Biochemist: The target is a WSC domain-containing protein from Sordariomycetes, with this sequence: MGPSVSLLLQLLLFIPIVHATNATVSVYDDSKKYKYDGCYNETTQVPGSADTRALGGGIEESLPGQMTVPTCLAFCGNGNTEYRYAGLEWSRECWCAQTLSGIAEKLDDTACNYPCEGDNTTACGGSLKLTVYRVSLASGLSIPGLFTLVSTGLVMMTMML

The starting minibinder is: QQTQAQNEANRIRAQQQVLELVKKAEEIFKNGGSFAEVKALDEKAREIEKQQRQRRRRQQQQQ

Co-folded model of the target and the binder:
Amino acid sequence: MGPSVSLLLQLLLFIPIVHATNATVSVYDDSKKYKYDGCYNETTQVPGSADTRALGGGIEESLPGQMTVPTCLAFCGNGNTEYRYAGLEWSRECWCAQTLSGIAEKLDDTACNYPCEGDNTTACGGSLKLTVYRVSLASGLSIPGLFTLVSTGLVMMTMML
Amino acid sequence: QQTQAQNEANRIRAQQQVLELVKKAEEIFKNGGSFAEVKALDEKAREIEKQQRQRRRRQQQQQ
């Protein structure tokens, strides 16, 4: 199965699996505040879990025709409460929460293959599946004190050597 | 008033309906089928899920 096999199948069979309206989406990962964490199952229908949501206890919104990942991340991160997790489900829903449920299981990234209704090039979860993001504290460029300490230490070392 | 056994059976039946609709929607989507049909199945599954939540809230309030 070489790199051109997918192209050959497209030419030989004309099967909609290559040119279907459901083209492969990509994971949005251009936010500085939130980092892609993974694709997770929604837990409301897991046998024995009853009502437990993967991203529960926070807020949610549905934006039919308009939902995008950046919109969801802004909704979860730019209000009065900054939520630690943001998740896209069902192409149009945004779920914000402080915790990801311990019964949620990480799936292969391709399981979250529904396009966002406001941007059909990016993944917005799936049917009972969430494309999940987590607040990134690794945006350390916004910590001037840490940068100052490192710079000061380096100069002092050089002067003493 | 329905018994607790009847309520549990109804809950399991609804859960199975949601999972079956979701499975059908996913298969149609993966096979390059109509996204309109996928959405219709997903909307039905979501409506059942909403009804399950409403029943549980009412039962908790009656306890």
């Amino acid at each position: 199965m070489g790199p051109s096999v997918s192209l050959l199948l497209q030419l030989l069979l004309f099967i909609p699996i290559v040119h279907a309206t459901n083209a492969t989406v990509s994971v949005y990962d251009d936010s500085k505040k939130y980092k892609y964490d993974g694709c997770y199952n929604e837990t409301t229908q897991v046998p024995g879990s009853a009502d437990t949501r993967a991203l529960g206890g926070g807020i949610e919104e549905s934006l039919p025709g308009q939902m995008t990942v950046p919109t969801c991340l802004a909704f979860c991160g730019n209000g009065n409460t900054e939520y630690r997790y943001a998740g896209l489900e069902w192409s149009r829903e945004c779920w914000c929460a402080q915790t990801l449920s311990g019964i949620a299981e990480k799936l292969d990234d391709t399981a979250c293959n529904y396009p966002c209704e406001g941007d059909n090039t990016t993944a917005c979860g799936g049917s009972l599946k969430l494309t999940v993001y987590r607040v990134s504290l690794a945006s350390g460029l916004s910590i001037p004190g840490l940068f100052t300490l490192v710079s000061t230490g380096l100069v002092m070392m050089t002067m003493m050597l | 008033q329905q018994t607790q056994a009847q309520n549990e059976a109804n809950r399991i039946r609804a859960q199975q309906q949601v999972l079956e609709l979701v499975k059908k929607a996913e298969e149609i989507f993966k096979n390059g089928g109509s996204f309109a049909e996928v959405k219709a199945l997903d909307e039905k599954a979501r409506e059942i899920e909403k009804q399950q939540r409403q029943r549980r809230r009412r039962q908790q309030q009656q306890q």

Structural biologist: Every structure and outcome here is a computed view of the interface, not a laboratory measurement.

Biochemist: What does K30T do to the binder?

Structural biologist: Predicted binding is essentially unchanged. Neither side chain at this first-helix position holds a steady target contact, though binder F29 loses its backbone hydrogen bond to target N22. The starting design remains the parent.

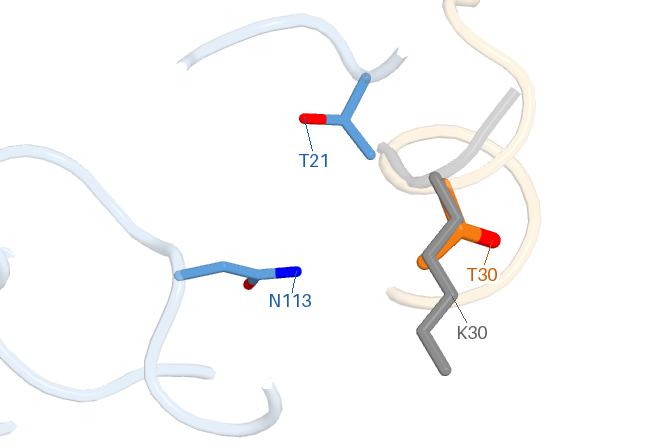
K30T near target T21 and N113, with the old side chain gray, the new one orange and target residues blue. Each close-up shows one of several predicted models, with close polar atoms joined by dashes; a bond that most other predictions lack is treated as absent in the text.

Biochemist: How about Q15N, A25M and F35L together?

Structural biologist: They are expected to hurt. In the parent, Q15 hydrogen-bonds to the backbone of target Q45, A25 grazes target Y114, and F35 rests against target Y114 and P115. Shorter side chains at 15 and 35 might fall short, but the variant has no reliable placement to check.

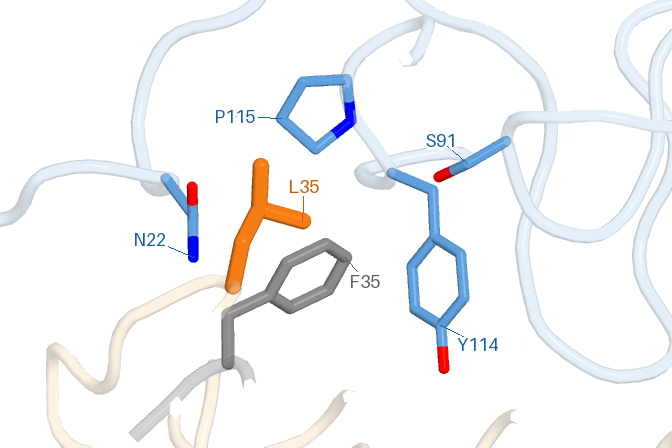
F35L with target N22, S91, Y114 and P115.

Biochemist: And V38W, on the second helix?

Structural biologist: Predicted binding stays about level, so the parent stands. Tryptophan keeps valine's packing against target Y114 and adds a hydrogen bond to it. However, binder F35 loses its contacts with target Y114 and P115, which may cancel the gain.

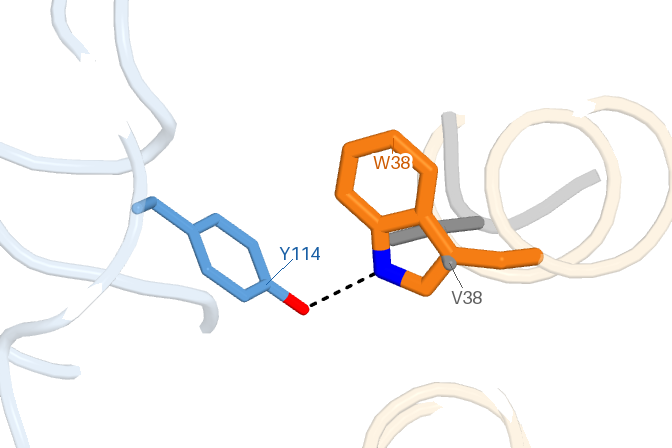
V38W beside target Y114.

Biochemist: What happens with A25I?

Structural biologist: The calculation has no real preference, and we keep the parent. Isoleucine only brushes target Y114 and S127. Elsewhere, binder R11 gains a salt bridge to target D51, while binder V38 loses contact with target Y114.

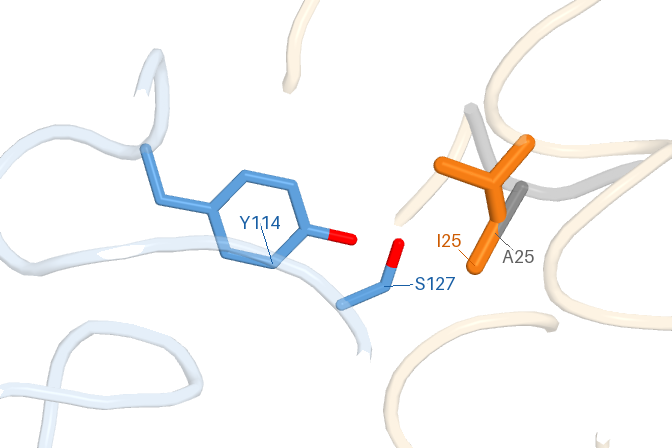
A25I with target Y114 and S127.

Biochemist: Suppose we combine Q15N, F35Y and A45E.

Structural biologist: Predicted binding is greatly reduced. Binder Q15 and F35 normally engage target Q45 and the Y114/P115 patch, while A45 has no steady partner. Burying a new hydroxyl or charge could be costly, but the pose is too uncertain to assign blame.

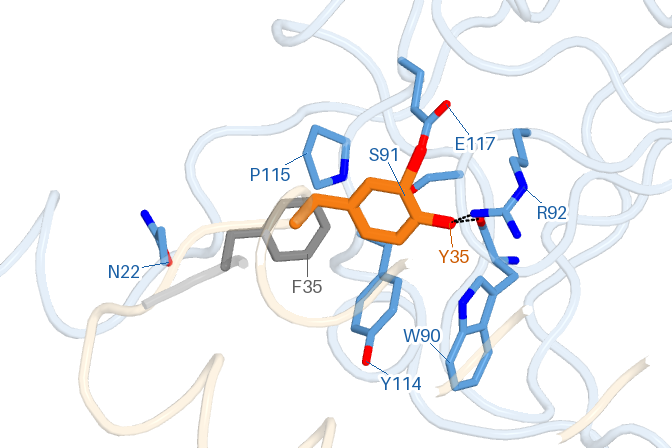
F35Y among target residues including W90, Y114 and P115.

Biochemist: What about E26K, F29Y and K39F?

Structural biologist: That set is strongly disfavored, with no dependable pose. Binder E26 and K39 form salt bridges to target K129 and E117 in the parent, and F29 lies against target N22, N113, Y114 and P115. Both charge pairs become impossible, and lysine at 26 might repel K129.

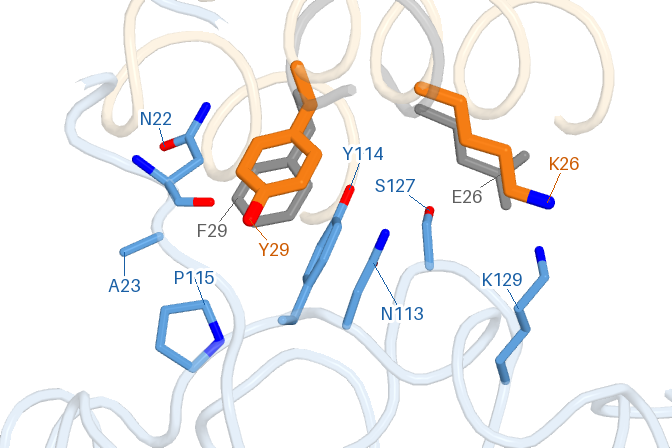
F29Y and E26K laid onto the parent's pose, with target N22, N113, Y114 and K129.

Biochemist: How does V22F fare?

Structural biologist: It is predicted to diminish binding. The first helix's valine nestles against target S127 and L128. The phenylalanine variant cannot be placed with confidence, perhaps because that space is too tight for a ring.

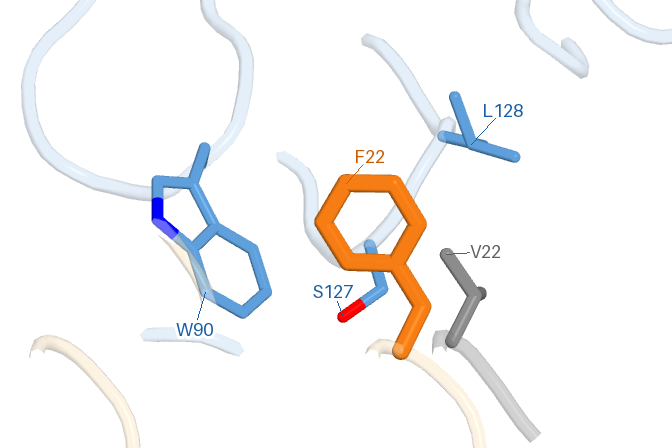
V22F with target W90, S127 and L128.

Biochemist: And F29R, F35K and D42E?

Structural biologist: The calculation disfavors them, leaving the pose unresolved. Both binder rings on the target's Y114/P115 patch become charged chains, probably a poor match for that surface. Binder D42, which touches target W90 and hydrogen-bonds to Y114 and S127, also lengthens, so the effects are entangled.

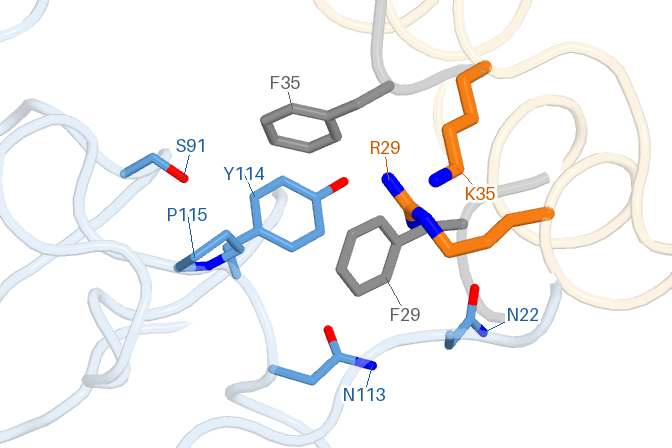
F29R and F35K with target N22, N113, Y114 and P115.

Biochemist: What does E26V do alone?

Structural biologist: It is expected to hurt badly, and no convincing pose emerges. Valine cannot replace the glutamate's salt bridge to target K129. As this is a lone change, it suggests that the charge pair is an important anchor.

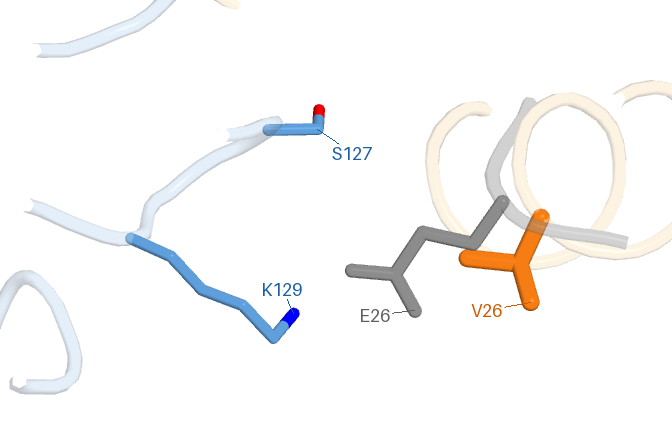
E26V laid onto the parent's pose, with target S127 and K129.

Biochemist: What about D42N?

Structural biologist: Predicted binding is improved, and this becomes the parent. Asparagine retains the packing on target W90 and the hydrogen bond to S127, though not the one to Y114. Binder E43 gains packing against target R92, while binder K39 loses its salt bridge to target E117. A neutral amide may be easier to bury beside W90 than a charge.

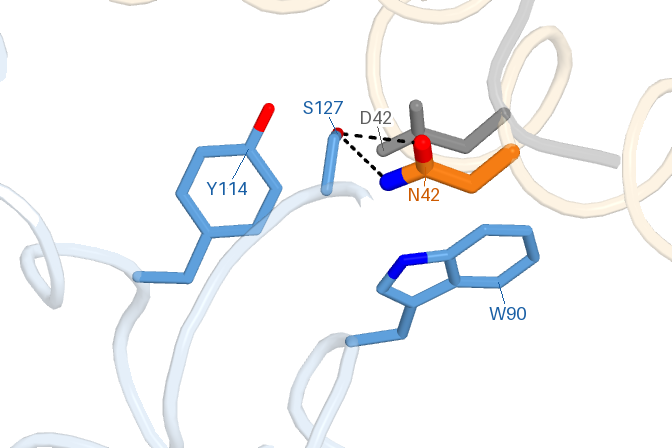
D42N with target W90, Y114 and S127.

Biochemist: On that parent, how do V22Y, F29G and N42A fare?

Structural biologist: Predicted binding falls sharply, with no trustworthy pose. Tyrosine may crowd target S127 and L128, glycine removes the ring lying on target Y114, and alanine cannot make the side-chain hydrogen bond to S127. Any of these could contribute.

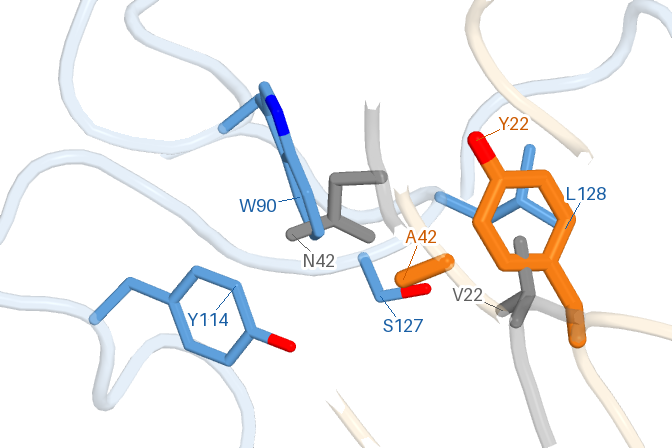
V22Y and N42A with target W90, Y114, S127 and L128.

Biochemist: And F29Y, F35W and K39Q?

Structural biologist: They are predicted to boost binding, and all are carried into the new parent. Y29 packs against target N22, N113 and Y114 and hydrogen-bonds to N113's backbone, giving up phenylalanine's P115 contact and backbone bond to N22. W35 still covers target Y114 and P115. Q39 hydrogen-bonds to target E117 and removes a positive charge near target R92. Binder N42 also regains its bond to Y114, though binder R46 loses its salt bridge to target E93. No single change can claim the credit, but F29Y evidently can be accommodated, despite its earlier showing with E26K and K39F.

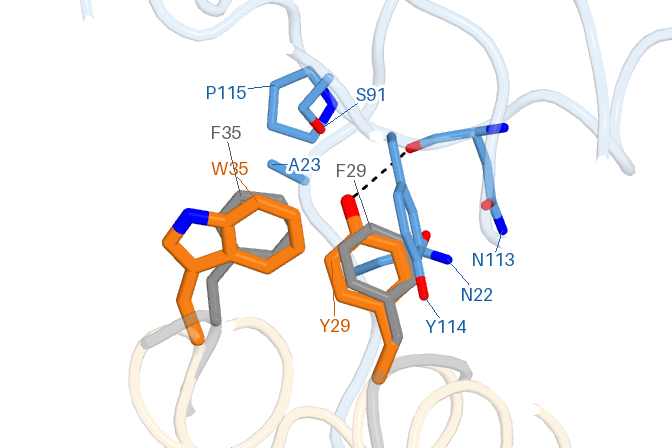
F29Y and F35W with target N22, N113, Y114 and P115.

Biochemist: What follows from W35P, N42E and R46K?

Structural biologist: They are expected to hurt severely, and the placement becomes uncertain. Proline removes the ring on target Y114 and P115 and may distort the second helix. Glutamate puts charge back beside target W90, and lysine may not reproduce arginine's packing on target W90 and R92.

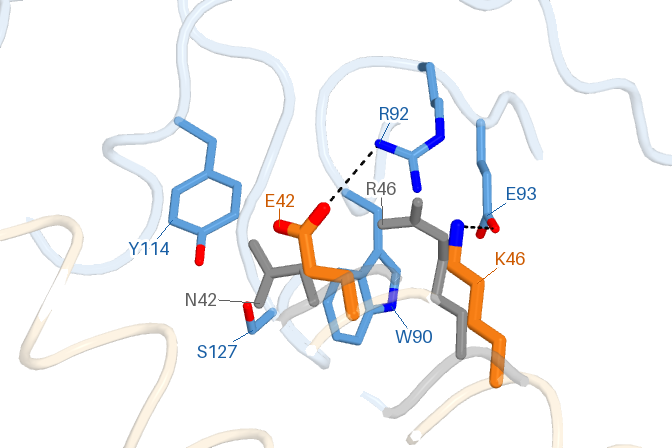
N42E and R46K with target W90, R92, Y114 and S127.

Biochemist: How about Q59E?

Structural biologist: Predicted binding hardly moves, and the parent stays. This position near the binder's C-terminus makes no lasting target contact with either side chain, which probably explains the indifference.

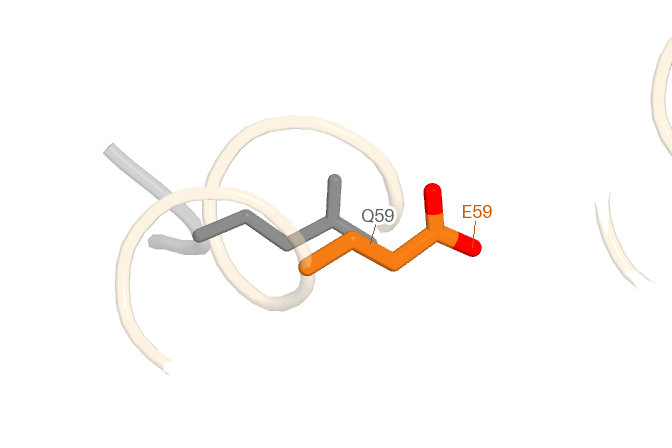
Q59E, with no target residue close enough to be drawn.

Biochemist: And Y29R, N42E and K50R?

Structural biologist: The calculation strongly disfavors them and settles on no clear pose. Binder K50 has no steady partner, so suspicion falls on losing the ring against target N113 and Y114, or the amide bonded to Y114 and S127. Glutamate at 42 appears only in disfavored combinations, never alone.

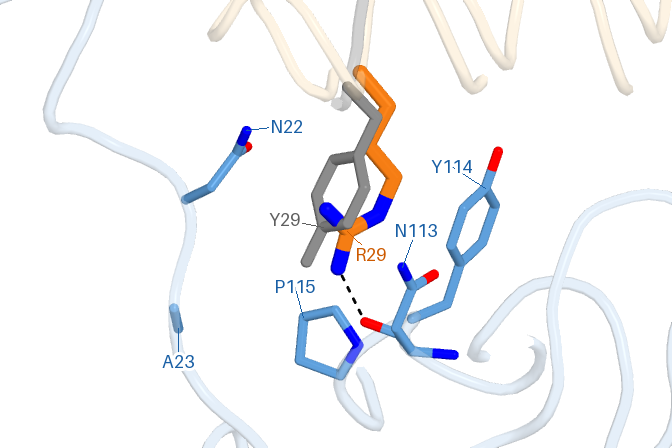
Y29R with target N22, N113, Y114 and P115.

Biochemist: What about V22L, E26R and G32I?

Structural biologist: Predicted binding is much reduced, without a credible pose. Arginine replaces the partner of target K129 with a like charge, consistent with the other losses at 26. Leucine may also crowd target W90, S127 and L128, and isoleucine could strain the binder's loop, where glycine just skims target A20.

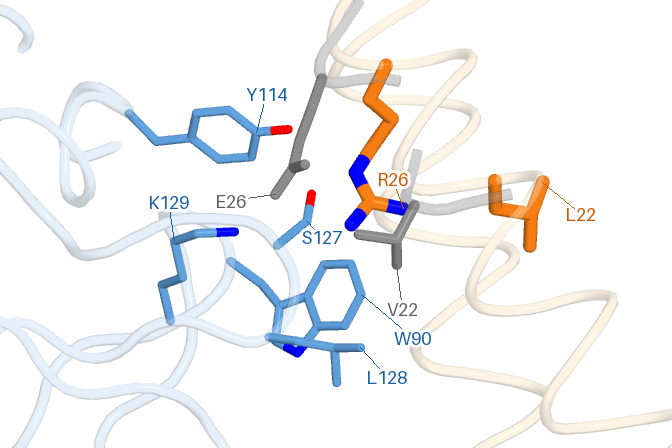
V22L and E26R laid onto the parent's pose, with target W90, S127, L128 and K129.

Biochemist: How do G33S, Q52Y and R56T fare?

Structural biologist: They are predicted to diminish binding. S33, in the loop, gains only a glancing contact with target N22. Y52 trades glutamine's hydrogen bond to target Q45 for one to target D51, while T56 loses arginine's packing and salt bridge with D51. The new bond may not repay those losses.

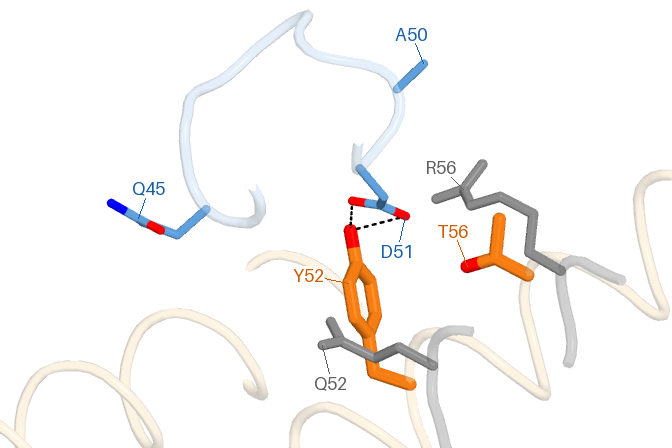
Q52Y and R56T with target Q45, A50 and D51.

Biochemist: And L19M, Y29I and N31V?

Structural biologist: They are expected to hurt considerably. M19 keeps leucine's contact with target Q45 and adds L128, and position 31 stays out of contact. I29 holds on to target Y114 but loses N22 and N113, including the hydrogen bond. That smaller footprint is a plausible cause, although binder V22 also loses target W90, and binder E49 comes near the like-charged target E89.

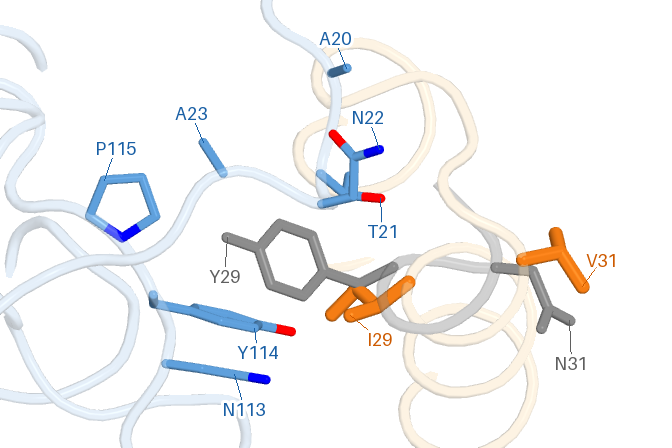
Y29I and N31V with target residues including N22, N113 and Y114.

Biochemist: What does A25V do?

Structural biologist: Predicted binding is greatly reduced. Valine packs on target Y114, which alanine only grazes, and binder R46 regains its salt bridge to target E93. Binder V18 and Q39 lose their contacts with target Q45 and E117, respectively. These shifts don't readily explain so large a drop, especially as the bigger isoleucine is tolerated in the starting design.

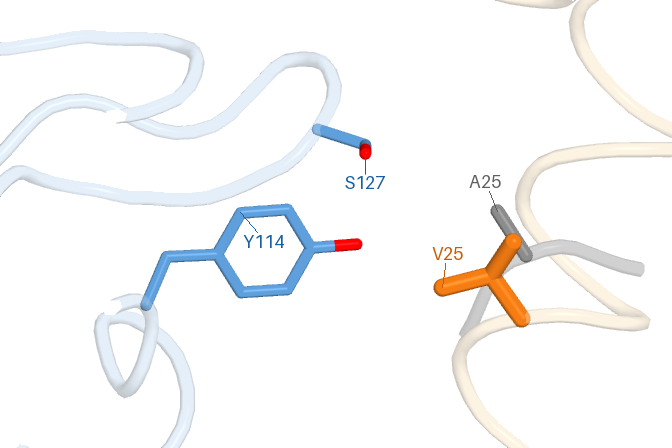
A25V with target Y114 and S127.

Biochemist: Which design comes out best overall?

Structural biologist: The one carrying F29Y, F35W, K39Q and D42N. Its predicted binding is far better than the starting design's, and its interface is modelled with confidence.

Its sequence is: QQTQAQNEANRIRAQQQVLELVKKAEEIYKNGGSWAEVQALNEKAREIEKQQRQRRRRQQQQQ

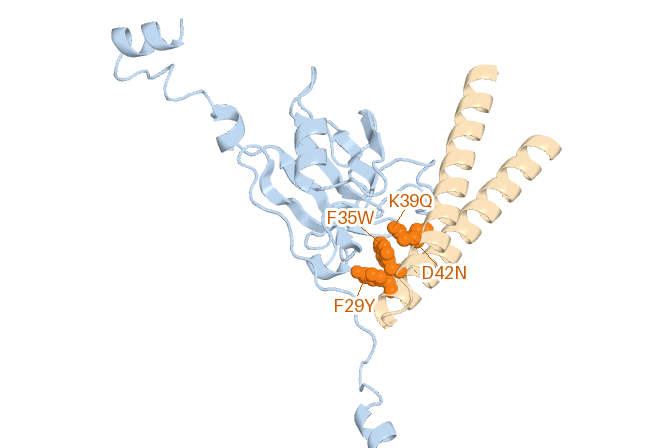
The final complex, with the target pale blue, the binder pale orange and side chains that differ from the start as orange spheres.

Biochemist: So what does this target want from a binder?

Structural biologist: The predictions favor aromatic rings at binder 29 and 35, covering the target's N113, Y114 and P115. They favor a neutral amide at 42, against target W90 and bonded to Y114 and S127, a compact valine at 22 by target L128, and glutamate at 26 paired with target K129. Glutamine at 39 suits target E117, though that evidence comes from a combination.

Further along, the favored design surrounds target Q45 with binder Q15, V18, L19 and Q52, sets binder A45 and R46 against target W90, and pairs binder E49 and R56 with target R53 and D51.

The clearest things to avoid, by these predictions, are losing the acid at 26, a ring at 22 and, in the final design, valine at 25. Combinations that strip the rings from 29 or 35, or put glutamate at 42, are also disfavored. The changes tried at 30 and 59, which lack steady contacts, make little predicted difference.